An arginine on an exposed β-strand was the landmark of the site addressed on this target, the Rhizobium nucleotidyl transferase AbiEii toxin of a type IV toxin-antitoxin system. Nothing was measured at the bench: the structures and outcomes alike were computed by structure prediction.

Target sequence: MREPVATRPSAFSAEALEETLTNLVGFLSDCRDPWCIFGGAALYLHGYRDAPVADIDILLSPADCGRLAFARGLDNRADGGTDRFRSGAVLYPNLGPIAVEIMSGFEIFADNRWHEVAVETVIDVRFGSISAPVASIRDVCEILRLIGREKDIRRLELIGSPL

Starting binder, 82 residues: REPVLEIEELPTPPGYPGRIRIYYSVEGHSAEELERAIDELRRRRARYEALAERDPDARIFARDVAEALGPALERFLEELAR

Backbone model:
């Protein structure tokens, strides 16, 4: 497969984020299990506004992800992942100007083994007119440590510093 | 009318570790409203920190909540200082 076109520049704005989140919360309204936003969007929603949001990463249960894909006619785009990341399911619904990635069975390769990503605490946070479930700061930071990319480590250093 | 600050523990569905709602709005509020929100945030953080110390079953959830209140407090302090 040819490498996809480079990620187009983010059209990020607080309005774009609110629009996309509003559609996302409605899109996921039928979920039966806990779900949450994680990754960089989660940190932004917690108040860490040092970077724009490039995409919105969602962790869903396998059961909800399968039901949603079937009900909405979405293809599971899981392709075995990379040597660093893999998911049992990955969905890419078009929900607004910010890209959304929904995944279940998400695993990260570190310390010569695959680690299943799990979130212990979900916090409903407000952004504009909507409320969204977001992984706790601790859960997001643990995921970033497990990923261990240079940018992720720099982000952890910023989060750990007094503001 | 937008509330300055709402912190509400929600019923915990089966399979959830705990669920809390944190809403805040810093815009369009008086200095007195902001100061009351700061005091409430500090009090709530202290309560969750104390809960984490005394209740092993709630420890992770209580610490995660206390941590989530930090950025909210910083936003209110920044707005009050403008």
């Amino acid at each position: 497969m040819r490498e996809p076109v480079a990620t187009r520049p983010s059209a990020f704005s607080a309005e774009a984020l609110e629009e996309t989140l509003t559609n996302l919360v409605g899109f996921l309204s039928d979920c039966r299990d806990p779900w949450c936003i994680f990754g960089g969007a989660a940190l932004y929603l917690h108040g860490y506004r040092d970077a724009p949001v490039a995409d919105i990463d969602i962790l869903l249960s396998p059961a909800d992800c399968g039901r949603l894909a079937f009900a909405r006619g979405l293809d599971n785009r899981a392709d075995g992942g990379t040597d660093r990341f893999r998911s049992g399911a990955v969905l890419y619904p078009n929900l607004g100007p910010i890209a959304v990635e929904i995944m279940s069975g998400f695993e990260i390769f570190a310390d010569n083994r695959w680690h299943e990503v799990a979130v212990e605490t979900v916090i409903d946070v407000r952004f504009g007119s909507i409320s969204a479930p977001v992984a706790s700061i601790r859960d997001v930071c643990e995921i970033l440590r497990l990923i261990g990319r240079e940018k992720d480590i720099r982000r952890l250093e910023l989060i750990g510093s007094p503001l | 009318r937008e509330p300055v600050l709402e912190i509400e523990e929600l019923p915990t569905p089966p399979g959830y570790p705990g669920r809390i709602r944190i809403y805040y709005s810093v815009e369009g509020h008086s200095a007195e409203e902001l100061e009351r929100a700061i005091d409430e945030l500090r009090r709530r953080r202290a309560r969750y920190e104390a809960l984490a110390e005394r209740d092993p079953d709630a420890r992770i959830f209580a610490r995660d909540v206390a941590e989530a209140l930090g950025p909210a407090l910083e936003r209110f302090l920044e707005e009050l200082a403008r």

The binder's second strand paired with the target strand running from V122 to that arginine, R126, while its second helix lay across target T121, I137 and Y48. Each mutant was built on the template, the best design up to that point.

D64->E lengthened a binder helix residue that hydrogen-bonded to target T121, lay against S136 and formed a salt bridge with R138, close to the like-charged D139. The mutant was predicted to perform far worse than the template. It had no reliable docked position. Since the charge was unchanged, the extra methylene probably carried the carboxylate past its partners.

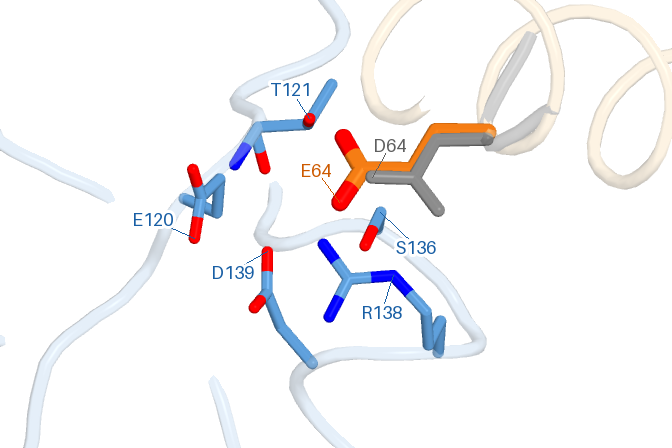
D64->E overlaid on the earlier pose, near target T121, S136, R138 and D139, with the old side chain gray, the new one orange and target residues blue. Only one of the repeated predictions is pictured each time, with dashes for its possible hydrogen bonds; the discussion ignores those that don't recur across predictions.

R19->P replaced an arginine on the binder's pairing strand that formed a salt bridge with target D124. Predicted affinity fell steeply, and the model could not place the binder with confidence. Proline lacks both the charge and a backbone NH, so it may have cost the ion pair and distorted the strand.

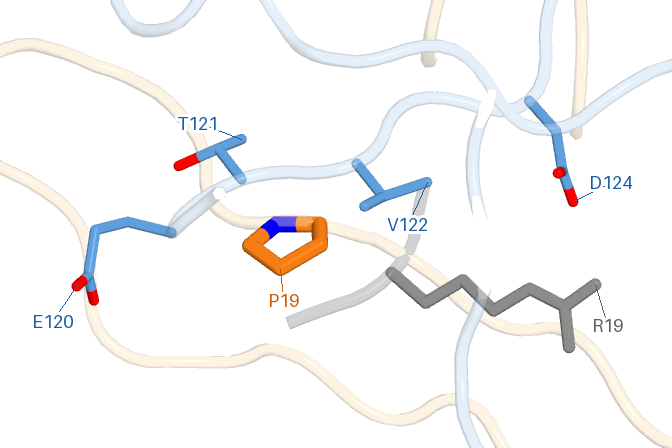
R19->P beside target E120, T121, V122 and D124.

E2->Q neutralized a binder loop glutamate that was salt-bridged to target R126. The modelled hold on the target tightened greatly, and this mutant became the template. Q2 made no persistent contact here, so the contacts did not explain the gain.

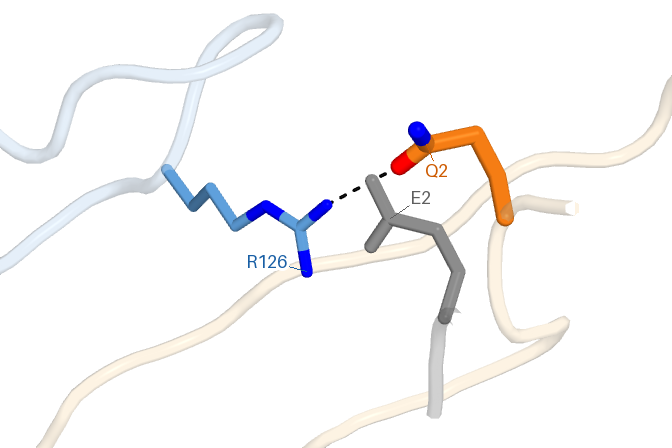
E2->Q beside target R126.

I20->H/D64->Q changed a strand isoleucine, which rested on target I123 and made backbone hydrogen bonds with D124, along with the aspartate that engaged T121 and R138. The predicted interface was far poorer than the template's. No dependable pose emerged. Either a polar ring against I123 or the loss of the salt bridge could have been responsible.

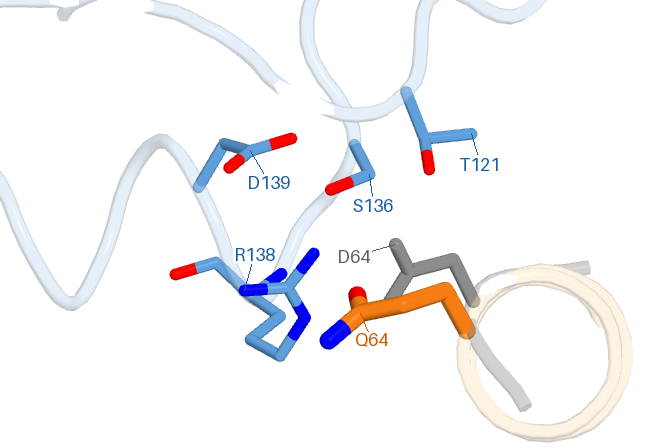
D64->Q overlaid on the earlier pose, near target T121, S136, R138 and D139.

Y23->R/V65->A altered a strand tyrosine lying against target R126 and a helix valine that grazed I123. With these introduced, the design became a much weaker binder in the prediction, with no trustworthy placement. Repulsion between the two arginines was plausible, but so was poorer packing around the smaller alanine.

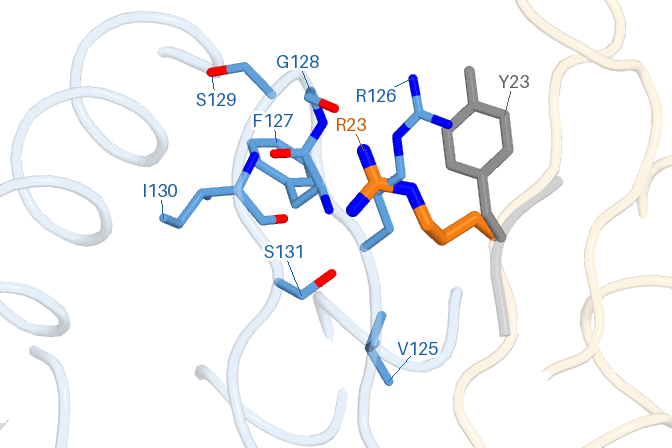
Y23->R overlaid on the earlier pose, beside target V125 through S131.

P71->L replaced a helix proline nestled against target H46, Y48 and I137. This mutant was computed to engage the target far less strongly than the template did. The binder docked differently, with L71 against target R138 and C141, suggesting that the original niche could not accommodate the longer side chain.

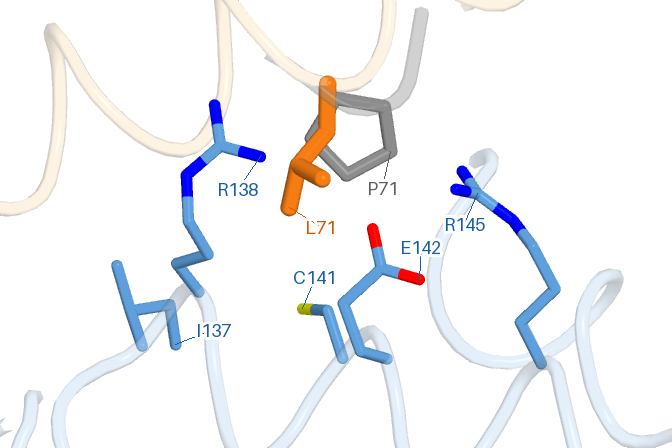
P71->L with the old binder overlaid on the new pose, near target I137, R138, C141, E142 and R145.

R75->E reversed a positive charge on the binder helix that sat near target R49. The mutant was predicted to perform worse than the template. E75 found no lasting partner, and the pose shifted: binder A72 came onto target G47 and Y48, but P71 left Y48 and I137, and binder E6 lost a salt bridge with R126. Those losses may have outweighed any relief of repulsion.

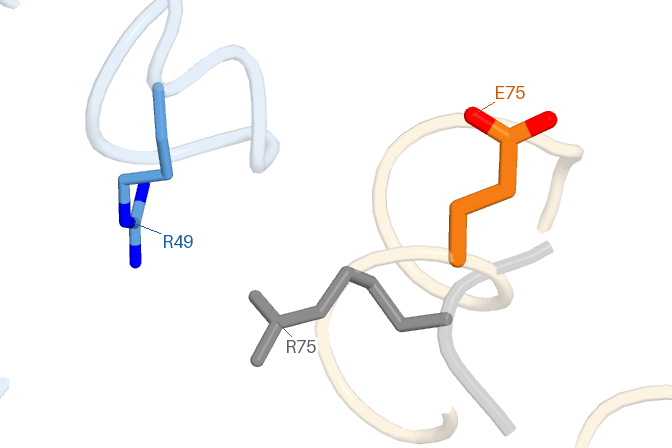
R75->E beside target R49.

I60->L/F61->L exchanged two helix residues that rested on target E120 and T121, respectively. Computed affinity dropped sharply, and the docking became uncertain. Both positions remained hydrophobic, so shape probably mattered, though neither substitution could be blamed individually.

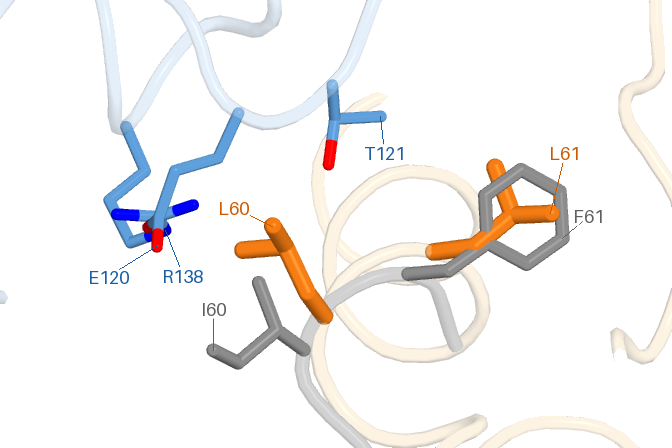
I60->L/F61->L overlaid on the earlier pose, near target E120, T121 and R138.

Y23->N/E74->Q changed the tyrosine against target R126 and a helix glutamate with no regular target contact. The predicted grip tightened greatly, and both substitutions were carried forward. N23 still lay against R126 and now also hydrogen-bonded to its backbone, while Q74 remained unengaged. In the binder loop preceding the strand, Y16 gained a hydrogen bond to target D33, P17 met V119, and G18 formed a backbone bond with E120. Binder E6 lost its salt bridge with R126, and R21 left target S131. A short amide suits an exposed strand edge, making N23 an attractive explanation, but it was never tested alone.

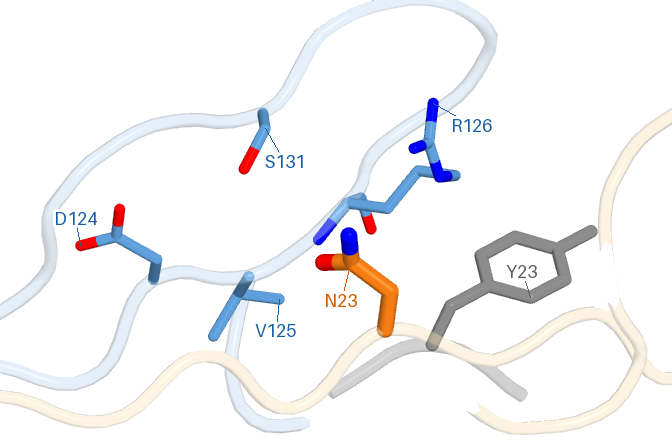
Y23->N beside target D124, V125, R126 and S131.

G18->P replaced the loop glycine whose backbone hydrogen-bonded to target E120 and V122. The modelled interface improved on the template's, and the proline was kept. P18 retained only the V122 bond, but binder P13 now packed against target P34, and Y16 against D33. Stiffening the loop in a suitable conformation probably repaid the lost hydrogen bond.

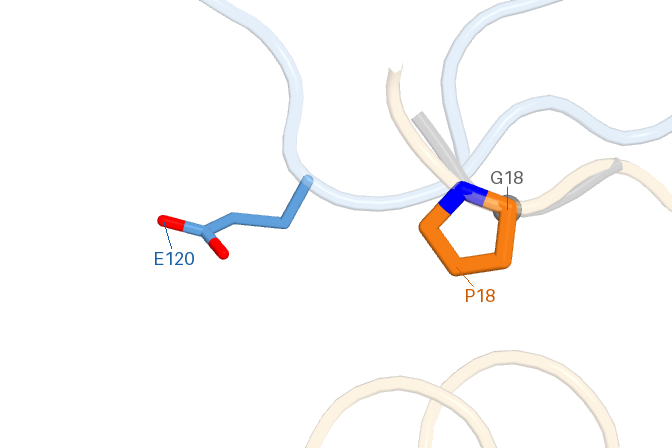
G18->P beside target E120.

I20->L moved the branch point of the side chain resting on target I123, at a position whose backbone paired with V122 and D124. The design became a much weaker predicted binder. L20 kept the backbone bonds but lost the packing on I123. Binder P13 also left target P34 and N23 lost its hydrogen bond, despite new contacts from R21 to target D124 and P71 to H46. The β-branched isoleucine apparently fitted both the strand and its neighbour better.

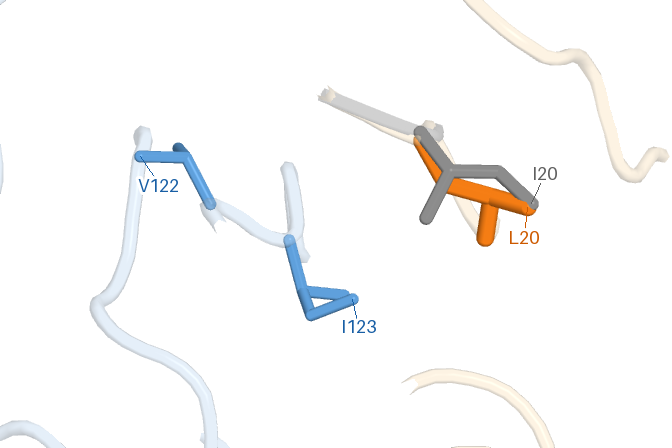
I20->L beside target V122 and I123.

Y16->R/G70->A changed the loop tyrosine that hydrogen-bonded to target D33 and covered D33 and P34, plus a helix glycine that just brushed L163. The mutant was predicted to engage the target less strongly than the template did. R16 stayed on P34 but bonded to the backbone of target R32 instead, and A70 packed against L163. Binder R21 and I22 gained contacts with target S131 and R126, while P13 and P17 lost their packing. An unseated loop was the likelier cause, although the alanine could not be excluded.

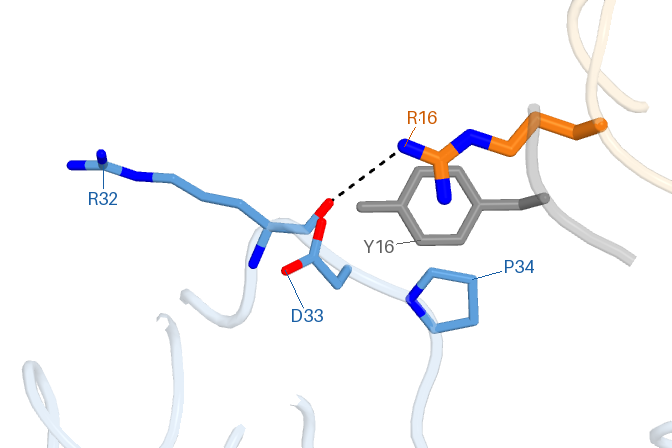
Y16->R with the old binder overlaid on the new pose, near target R32, D33 and P34.

R19->Y replaced the arginine that lay across target V122 and D124 and was salt-bridged to the latter. In the prediction it performed far worse than the template. Y19 kept the packing and extended it to target P133, but N23 lost its bond to R126. Binder R21 took over the salt bridge without rescuing the design. As with proline, the result suggested that the positive charge belonged at position 19.

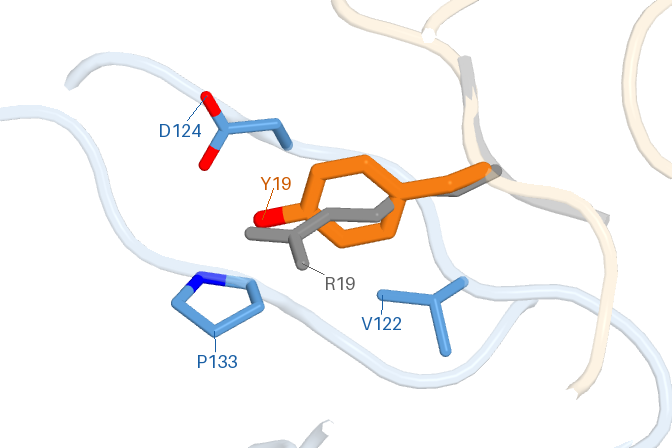
R19->Y beside target V122, D124 and P133.

Y24->H changed a strand residue whose backbone hydrogen-bonded to target R126. Predicted affinity was essentially unchanged, and the template was retained. H24 only skimmed R126, while binder P71 gained contact with target H46. The tyrosine ring seemed to contribute little.

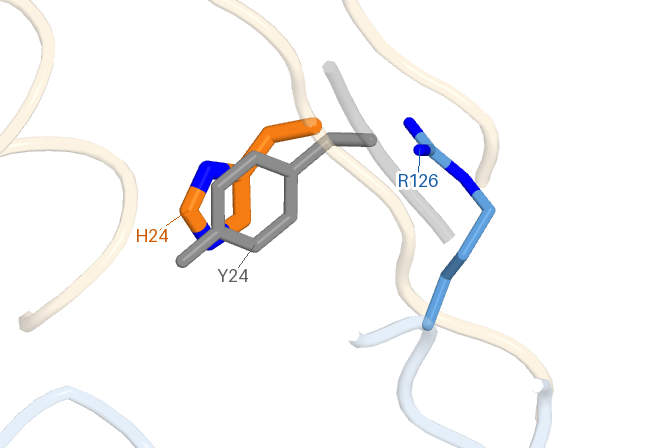
Y24->H beside target R126.

P18->T replaced the loop proline, whose backbone bonded to target V122. The computed hold on the target loosened greatly. Yet T18 kept that bond and restored the one to E120, and binder P17 gained packing on V122. Glycine had made the same backbone bonds and also trailed proline, so loop rigidity probably counted for more.

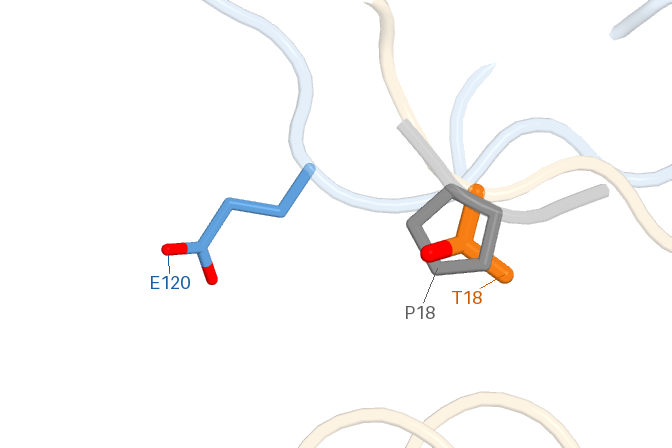
P18->T beside target E120.

E67->D shortened a helix glutamate that lay on target I137 and hydrogen-bonded to the backbone of R138. The predicted interface was about equal to the template's, which stayed in place. D67 made only glancing contact with I137 and lost the hydrogen bond, implying that these interactions were dispensable.

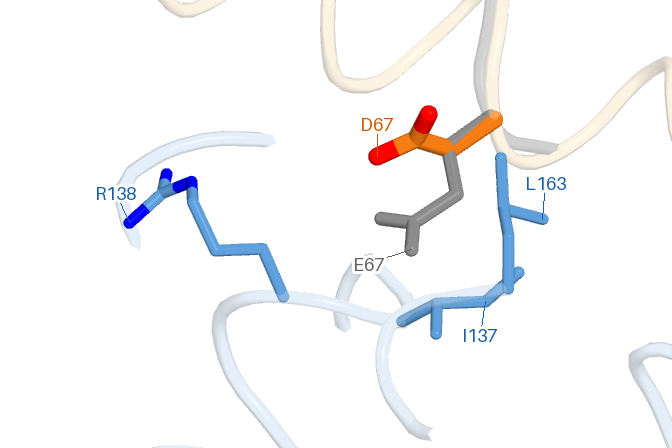
E67->D beside target I137, R138 and L163.

The best design overall carried E2->Q/G18->P/Y23->N/E74->Q and was predicted to bind far better than the starting binder. In its confidently modelled interface, both Q2 and E6 engaged target R126.

Final sequence: RQPVLEIEELPTPPGYPPRIRINYSVEGHSAEELERAIDELRRRRARYEALAERDPDARIFARDVAEALGPALQRFLEELAR

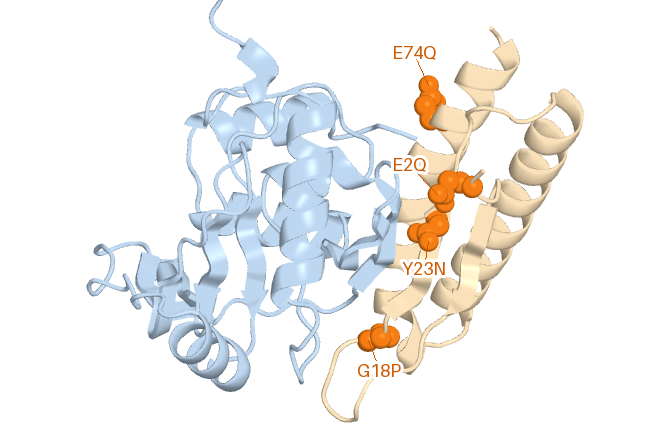
The final complex, with the target pale blue, the binder pale orange and the side chains that differ from the start as orange spheres.

The predictions favored a binder that paired with the target's V122 to R126 strand, presenting arginine at position 19 to D124 and isoleucine at 20 to I123, with proline at 18 leading into the strand. Near target R126 they preferred glutamine to glutamate at binder position 2 and, less certainly, asparagine at 23. On the binder helix they favored a short acidic side chain at 64 for target T121 and R138, and a compact proline at 71 for Y48 and I137. Binder Y16, I60 and F61 looked worth keeping, though each was changed only in a double mutant, whereas positions 24 and 67 tolerated conservative substitutions. The changes to avoid, by these predictions, were lengthening 64 or 71, removing the charge at 19, reshaping 20, loosening the loop at 18 and reversing the charge at 75.